# A nanobody against maltose O-acetyltransferase

The target was maltose O-acetyltransferase from Streptococcus mitis, possibly a single domain of it, with the sequence: MISEYQKMIAGEVYRPSDPELRALAQASRQKQSAFNKEEDPLKWAEIIKDWFGSTGQNLYINPRLVVNYGVNIHLGENFYSNWNLTMLDVCPIRIGDNAMIGPNCQFLTPLHPLDPQERNSASLLLSEIISGLEEVSLSFLE

The starting binder was a nanobody of 114 residues: QVQLVETGGGLVQPGGSLRLSCTASGFSIGNFWMTWYRQAPGKQRELVAVIGRLGETTNYTDSVRGRFTISRDNTKNMVYLQMNSLKPEDTAVYYCNVVGSDSWGQGTQVTVSS

Co-folded model of the target and the binder:
């Protein structure tokens, strides 16, 4: 039987109330709170490395950070983000090496599969994230 | 071949303790969030605990919170479940897994009875 987690990351219809998904989301909210309250920049990376699905050795993310799960986020080496990064990682978010993200950027994945003919204002195409020193600023309010 | 093997189950009296071990082979657990699940006879498999990649982030189902502790040793490629203050309702086959996987090992039987 395919898990609700597998449905979620595949972009299929899933139940967010599933106990596994709730446990992961609750763990993520605890990490998000700890990260956003932490004032020592040396500790910011340690929190992210435990929390995110994968990262490089060098990373720097300025608070405030908002994510759904964290476990679905995969960062390359030398990731940098300025203030107020939002990553809604219902589906995997994969960002290559040397990304330099400006303030108030949003990476939004779909909450469930959508008709391909619909414009998905809540989605970010993950394959378009470029490795390199590049500022990406996307703003989306629903 | 990718494999997760659970050990450490047994028969124990109420109030007792057991430590379960999960040994991974064919892949590194350091790249994954890990879980413990359990399945009692006639019931669906249910989540017990989750743990982050480095062992700092944990969460538990309410019925075991404060009694069970999940931990990991990435250098040994192992995950653990320390179970204290065991109750008859904890009787189940226990399984470890990678988050979201539906490939299950044989598990390890825990039986709590007086």

Residues are numbered sequentially along each chain, not by an antibody scheme. All structures and binding outcomes described here were computed, and none was measured.

The site comprised the target's N-terminus, a helical face running from Pro19 to Lys31, and a helix end around Asp50 and Trp51. The nanobody's Trp33, in CDR1, lay against target Leu24, Ala27, Trp51 and Val71. CDR2 gathered around target Asp50, CDR3 reached toward the N-terminus, and framework Tyr37 hydrogen-bonded to target Glu20. Each variant was made by changing the best nanobody design so far and was compared with it.

## CDR3 and CDR1

The first variant changed Val99 to Ile in CDR3, where the valine rested on target Tyr5 and Leu24. It ranked about level with the starting design, which was kept. Isoleucine preserves the branched, nonpolar character of valine, but the variant could not be placed reliably, so the fit of its extra carbon remained unknown.

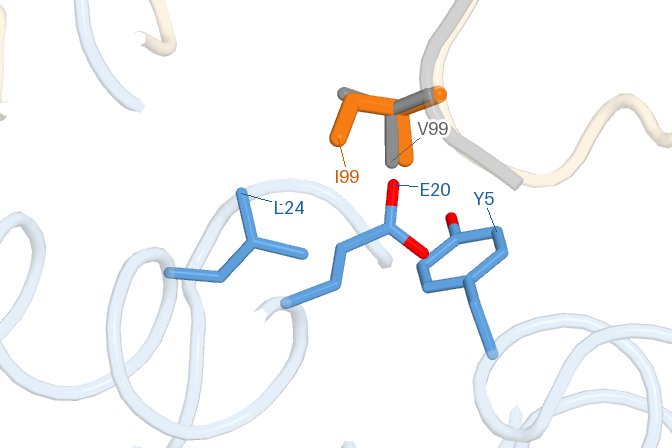
Val99 to Ile, laid onto the earlier pose near target Tyr5, Glu20 and Leu24, with the old side chain gray, the new one orange and target residues blue. Each close-up shows one of several predicted models, with close polar atoms joined by dashes; only those that persist from model to model count as bonds in the text.

In CDR1, Asn31, which only grazed target Gly53, was changed to Tyr. Predicted stability was essentially unchanged, and the tyrosine was not adopted. It too merely brushed Gly53, suggesting that this position offered a ring little surface to cover.

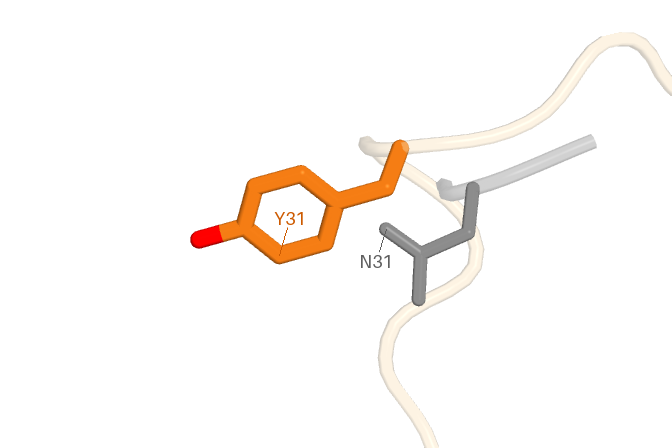
Asn31 to Tyr, with no target residue near enough to be drawn.

## Hydrogen bonds from CDR2 and CDR3

Two CDR2 changes came together, Arg53 to Leu and Asn59 to Gly. The arginine had hydrogen-bonded to the target backbone at Lys49, Asp50 and Phe52 and leaned on Gly53, while the asparagine had bonded to target Gln26 and the backbone of Ala23. The pair was predicted to destabilize the complex and was dropped. No dependable pose emerged, and the loss could not be assigned to either change.

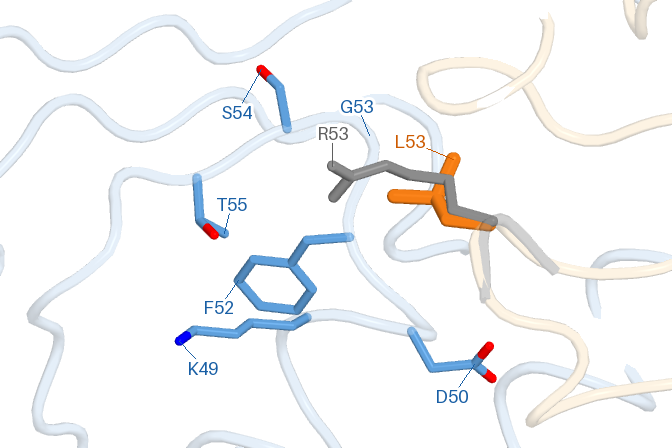
Arg53 to Leu, laid onto the earlier pose beside target Lys49, Asp50, Phe52 and Gly53.

Gly100 in CDR3 used its backbone to hydrogen-bond to target Ser3, Gln6 and Glu20. A variant changing Gly100 to His ranked lower, and its binding geometry was uncertain. A backbone held this close to the target may have left no room for a ring.

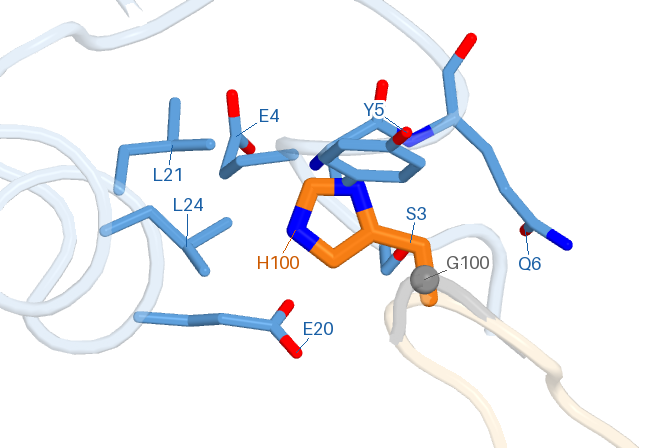
Gly100 to His, superimposed on the earlier pose among target Ser3, Tyr5, Gln6 and Glu20.

The same glycine was next changed to Arg. This was also predicted to destabilize the complex, again without a settled pose. Arginine could in principle pair with target Glu20, but the cost of accommodating a side chain probably outweighed any attraction.

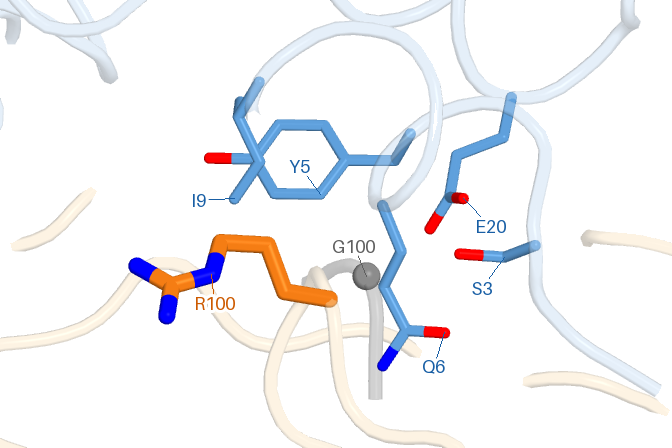
Gly100 to Arg, placed on the earlier pose near target Ser3, Tyr5, Gln6 and Glu20.

Another variant changed Gly55 to Gln, at a CDR2 position whose backbone bonded to target Asp50. It ranked below the starting design and yielded no trustworthy pose. Glycine permits backbone angles that strain other residues, and the loop may have relied on that freedom.

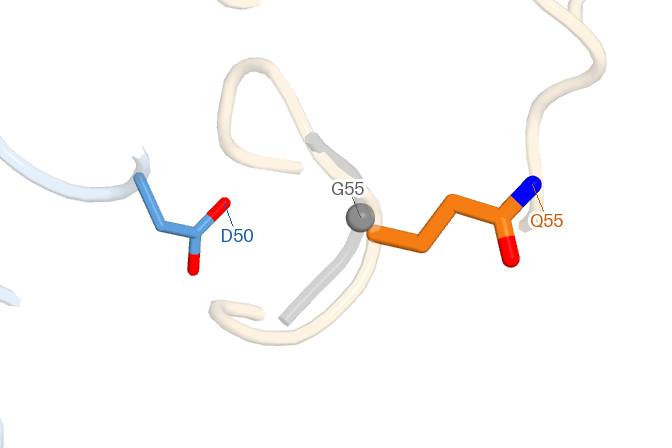
Gly55 to Gln, shown with target Asp50.

Thr57, also in CDR2, lay against target Ala27 and Lys31 and hydrogen-bonded to Lys31 and Asp50. Changing Thr57 to Asp was predicted to destabilize the complex. The new contacts could not be defined, but aspartate would remove a packing methyl group and bring negative charge near Asp50, perhaps offsetting any attraction to Lys31.

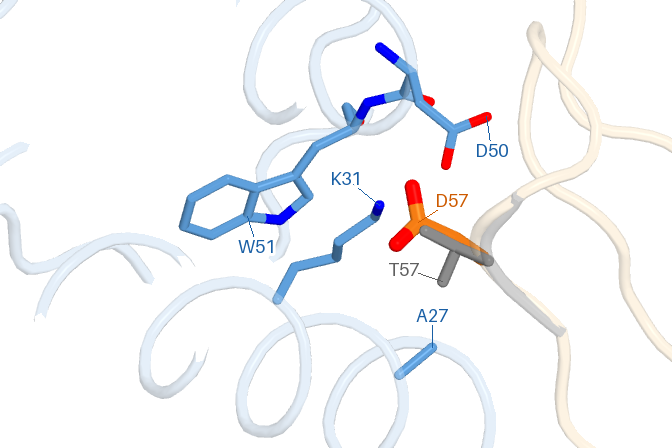
Thr57 to Asp, laid onto the earlier pose by target Ala27, Lys31, Asp50 and Trp51.

Gly100, with its backbone bonds to target Ser3, Gln6 and Glu20, was then changed to Leu. The variant ranked lower and had no well-defined pose, so the starting design remained the best so far. With aromatic, charged and aliphatic replacements faring alike, size or backbone shape seemed a likelier obstacle than polarity.

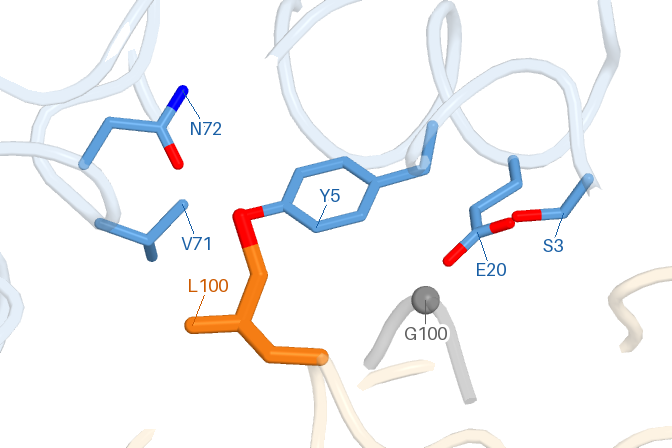
Gly100 to Leu, with target Ser3, Tyr5, Glu20 and Val71.

## CDR2 around target Asp50

One variant combined Arg53 to Val with Asp102 to Glu in CDR3. The arginine had bonded to the target backbone at Lys49, Asp50 and Phe52, whereas the aspartate had only skimmed target Met1, Ile2 and Gln6. The ranking hardly moved, and neither change was retained. Val53 made only faint contact, but Glu102 settled against target Gln6, Thr57 gained a bond to the target's Asp50 backbone, and Asn59 packed against target Ala23. Gains may have balanced losses; in this combination, at least, the arginine was dispensable.

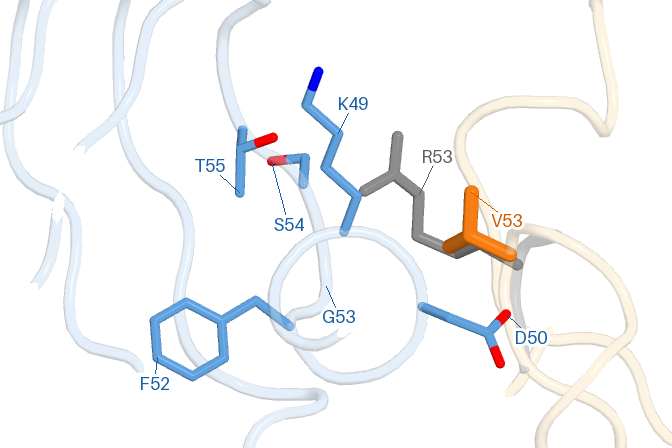
Arg53 to Val, near target Lys49, Asp50, Phe52 and Gly53.

The next variant paired Gly52 to Ser with Arg53 to Lys. The glycine had scarcely reached target Asp50, next to the arginine's bonds to the target backbone. Together the changes were predicted to stabilize the complex greatly, and this became the best design so far.

Ser52 now hydrogen-bonded to target Asp50. Lys53 kept the bonds to the target backbone, added another from its own backbone to Asp50, and packed against that residue. Meanwhile Gly55 and Glu56 lost their backbone bonds to Asp50, and Leu54 left target Lys49. A small hydroxyl donor suits a carboxylate, and lysine suits the exposed carbonyls at a helix end. The loop probably found a better grip, although the two contributions could not be separated.

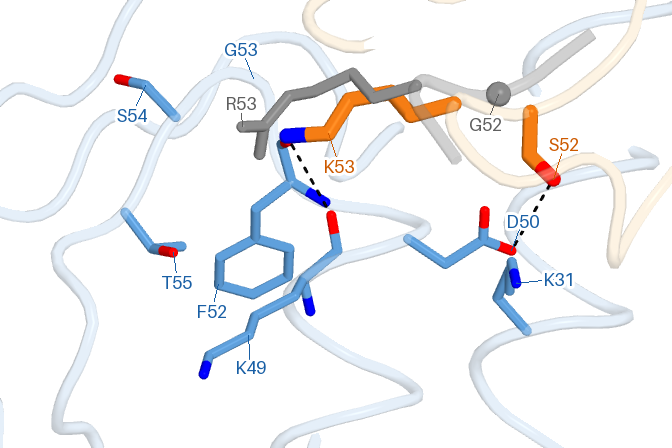
Gly52 to Ser and Arg53 to Lys, with target Lys31, Lys49, Asp50, Phe52 and Gly53.

In that design, Glu56 formed a salt bridge with target Lys31 but also pressed against the like-charged Asp50. Changing Glu56 to Ser left predicted stability about the same, and the glutamate stayed. The serine hydrogen-bonded to both target residues, so relief from repulsion may have roughly repaid the lost salt bridge.

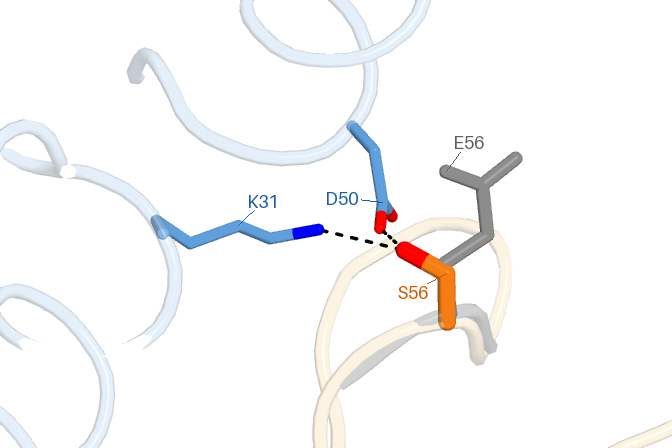
Glu56 to Ser, with target Lys31 and Asp50.

Ser52, hydrogen-bonded to target Asp50, was changed to Tyr. This variant ranked far lower and could not be positioned with confidence. Tyrosine also carries a hydroxyl, but on a long, rigid side chain that probably could not fit a space suited to glycine or serine.

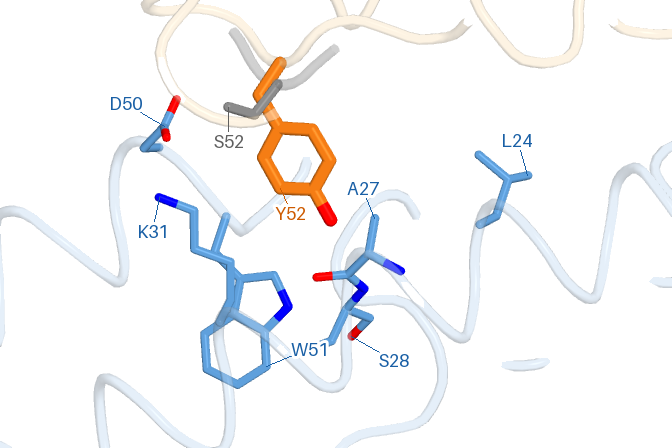
Ser52 to Tyr, among target Leu24, Ala27, Lys31, Asp50 and Trp51.

Thr57 still touched target Ala27 and Lys31 and hydrogen-bonded to the lysine. A change of Thr57 to Val was predicted to destabilize the complex severely, so the threonine was kept. Valine, nearly identical in shape, preserved the packing but lost the hydrogen bond. Taken with the aspartate result, this suggested that the position needed a neutral hydroxyl as well as a snug fit.

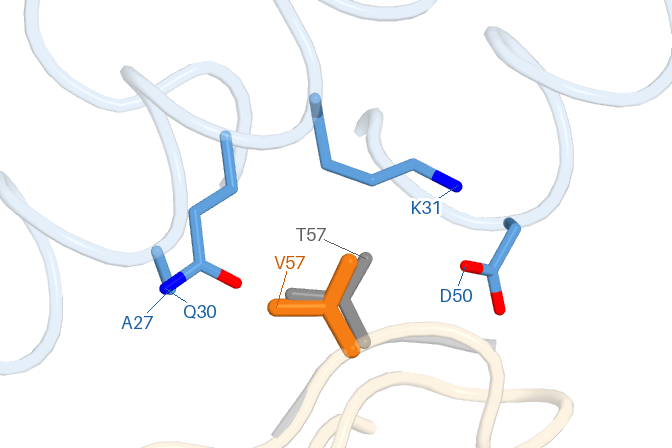
Thr57 to Val, beside target Ala27, Gln30, Lys31 and Asp50.

## The target's N-terminus and helical face

Asp102 in CDR3 had no persistent contact with the target at this stage. A variant changing Asp102 to Leu ranked higher and became the best design so far. The leucine lay against target Met1, Ile2 and Ser3, and two backbone hydrogen bonds returned, from Gly55 to target Asp50 and from Gly100 to target Ser3. A nonpolar side chain probably suited the methionine and isoleucine better than a carboxylate had, and may have steadied CDR3.

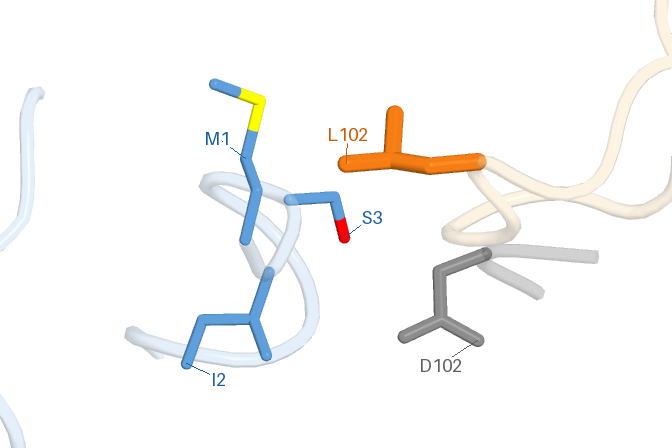
Asp102 to Leu, with target Met1, Ile2 and Ser3.

Val50 in CDR2 made only glancing contact with target Ala23 and Leu24. Changing Val50 to Ser ranked far lower, gave no reliable pose and was discarded. Such light contacts did not explain the size of the loss. The valine may have supported the nanobody's own binding surface.

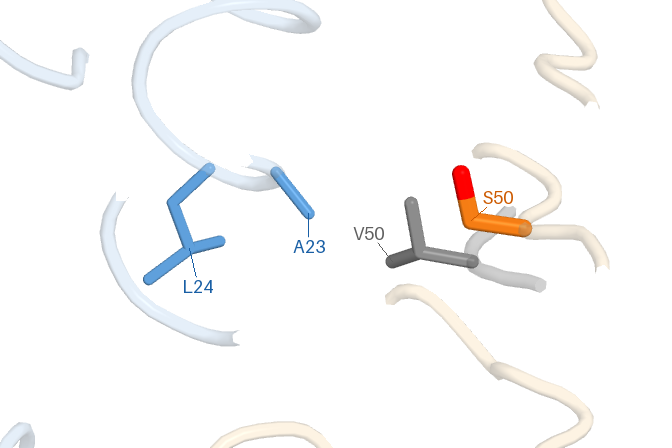
Val50 to Ser, near target Ala23 and Leu24.

Gly100, whose backbone bonded to target Ser3, Gln6 and Glu20, was changed to Lys. A large destabilization was predicted, and the glycine remained. The lysine touched target Tyr5 but lost those bonds and approached the like-charged target Arg94. Thr57 gained contact with target Gln30, while Trp33 left target Leu24, and Lys53 and Gly55 each lost a bond to target Asp50. Repulsion may have contributed, but crowding that shifted the whole nanobody would better account for all four substitutions here.

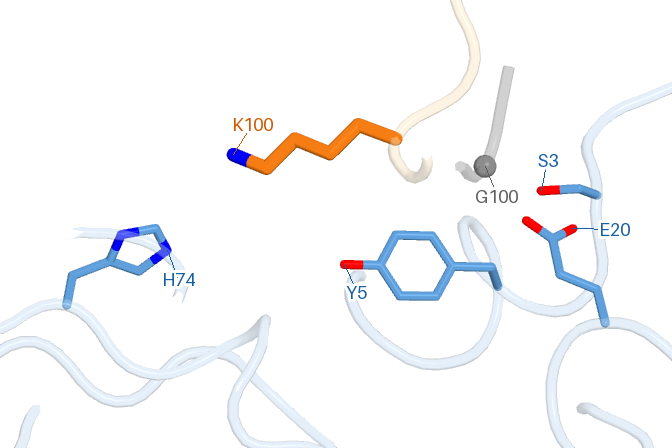
Gly100 to Lys, with target Ser3, Tyr5, Glu20 and His74.

Asn59 in CDR2, then hydrogen-bonded to target Gln26, was changed to Val. The change was predicted to stabilize the complex and was carried forward. Valine gave up the bond and nestled against target Ala23, Gln26 and Ala27. The two alanines presented a shallow nonpolar patch, and covering it was probably worth more than a polar contact that water could replace.

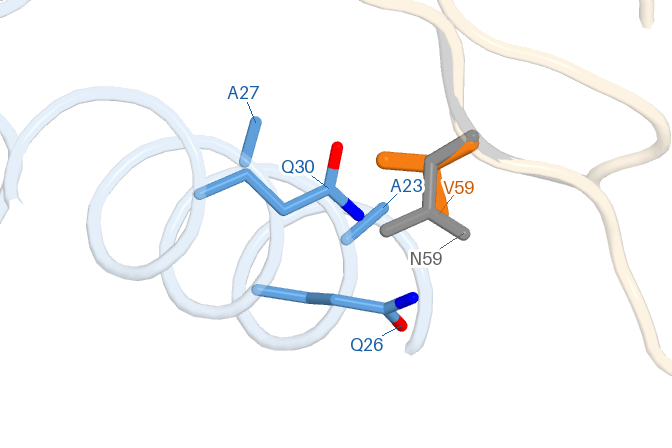
Asn59 to Val, with target Ala23, Gln26, Ala27 and Gln30.

Val99, packed against target Tyr5, Glu20 and Leu24, was changed to Arg. The variant ranked far below the best design so far and was set aside. Arginine still touched Tyr5 and Leu24 but formed no salt bridge with Glu20. Trp33 lost target Leu24, Gly100 lost its bond to target Ser3, and framework Leu47 slid from target Pro19 to Glu20 and Ala23. A long, charged side chain probably disturbed a largely nonpolar niche where isoleucine had made little difference.

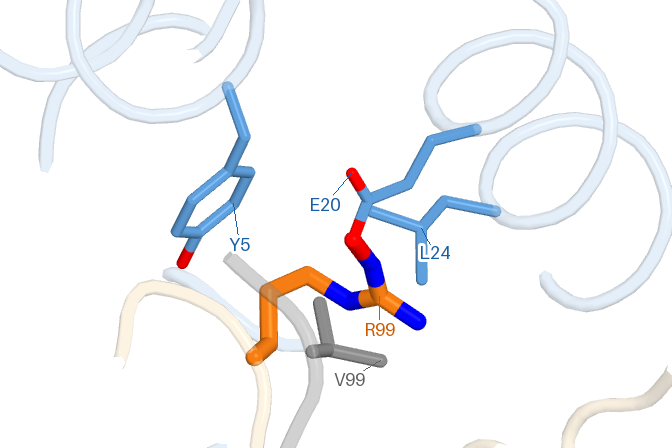
Val99 to Arg, among target Tyr5, Glu20 and Leu24.

## The whole complex

The best design overall carried Gly52 to Ser, Arg53 to Lys, Asn59 to Val and Asp102 to Leu. It ranked far higher than the starting design, and its interface was predicted with confidence.

Its sequence was: QVQLVETGGGLVQPGGSLRLSCTASGFSIGNFWMTWYRQAPGKQRELVAVISKLGETTVYTDSVRGRFTISRDNTKNMVYLQMNSLKPEDTAVYYCNVVGSLSWGQGTQVTVSS

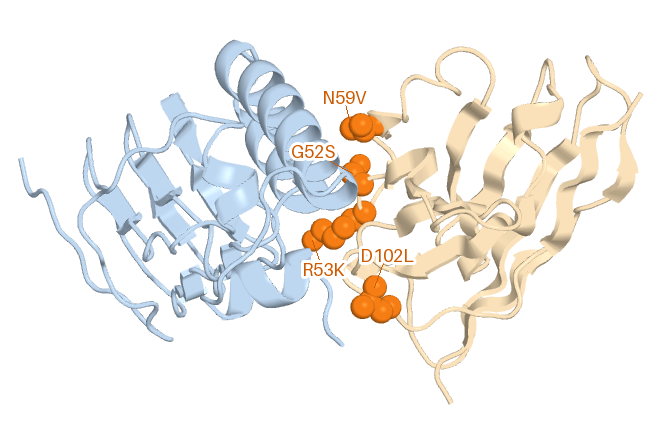
The final complex, with the target pale blue, the binder pale orange and the side chains that differ from the start as orange spheres.

## What the target wants from a binder

The predictions favored a polar grip on target Asp50 and the neighboring backbone, supplied by a small hydroxyl at binder position 52 and a lysine at 53, which were introduced only as a pair. Binder position 57 was best served by threonine, which both packed against target Lys31 and hydrogen-bonded to it. Position 56 accepted glutamate or serine.

Elsewhere the predictions favored modest nonpolar side chains: Val59 over target Ala23 and Ala27, Val99 against target Tyr5 and Leu24, and Leu102 on target Met1 and Ile2. Trp33 and Tyr37 contacted the target in both the starting and final designs, but were never varied.

The changes to avoid, on these predictions, were replacing Gly100 or Gly55, putting a bulky ring at binder position 52, aspartate or valine at 57, or arginine at 99, and exchanging the lightly contacting Val50 for serine.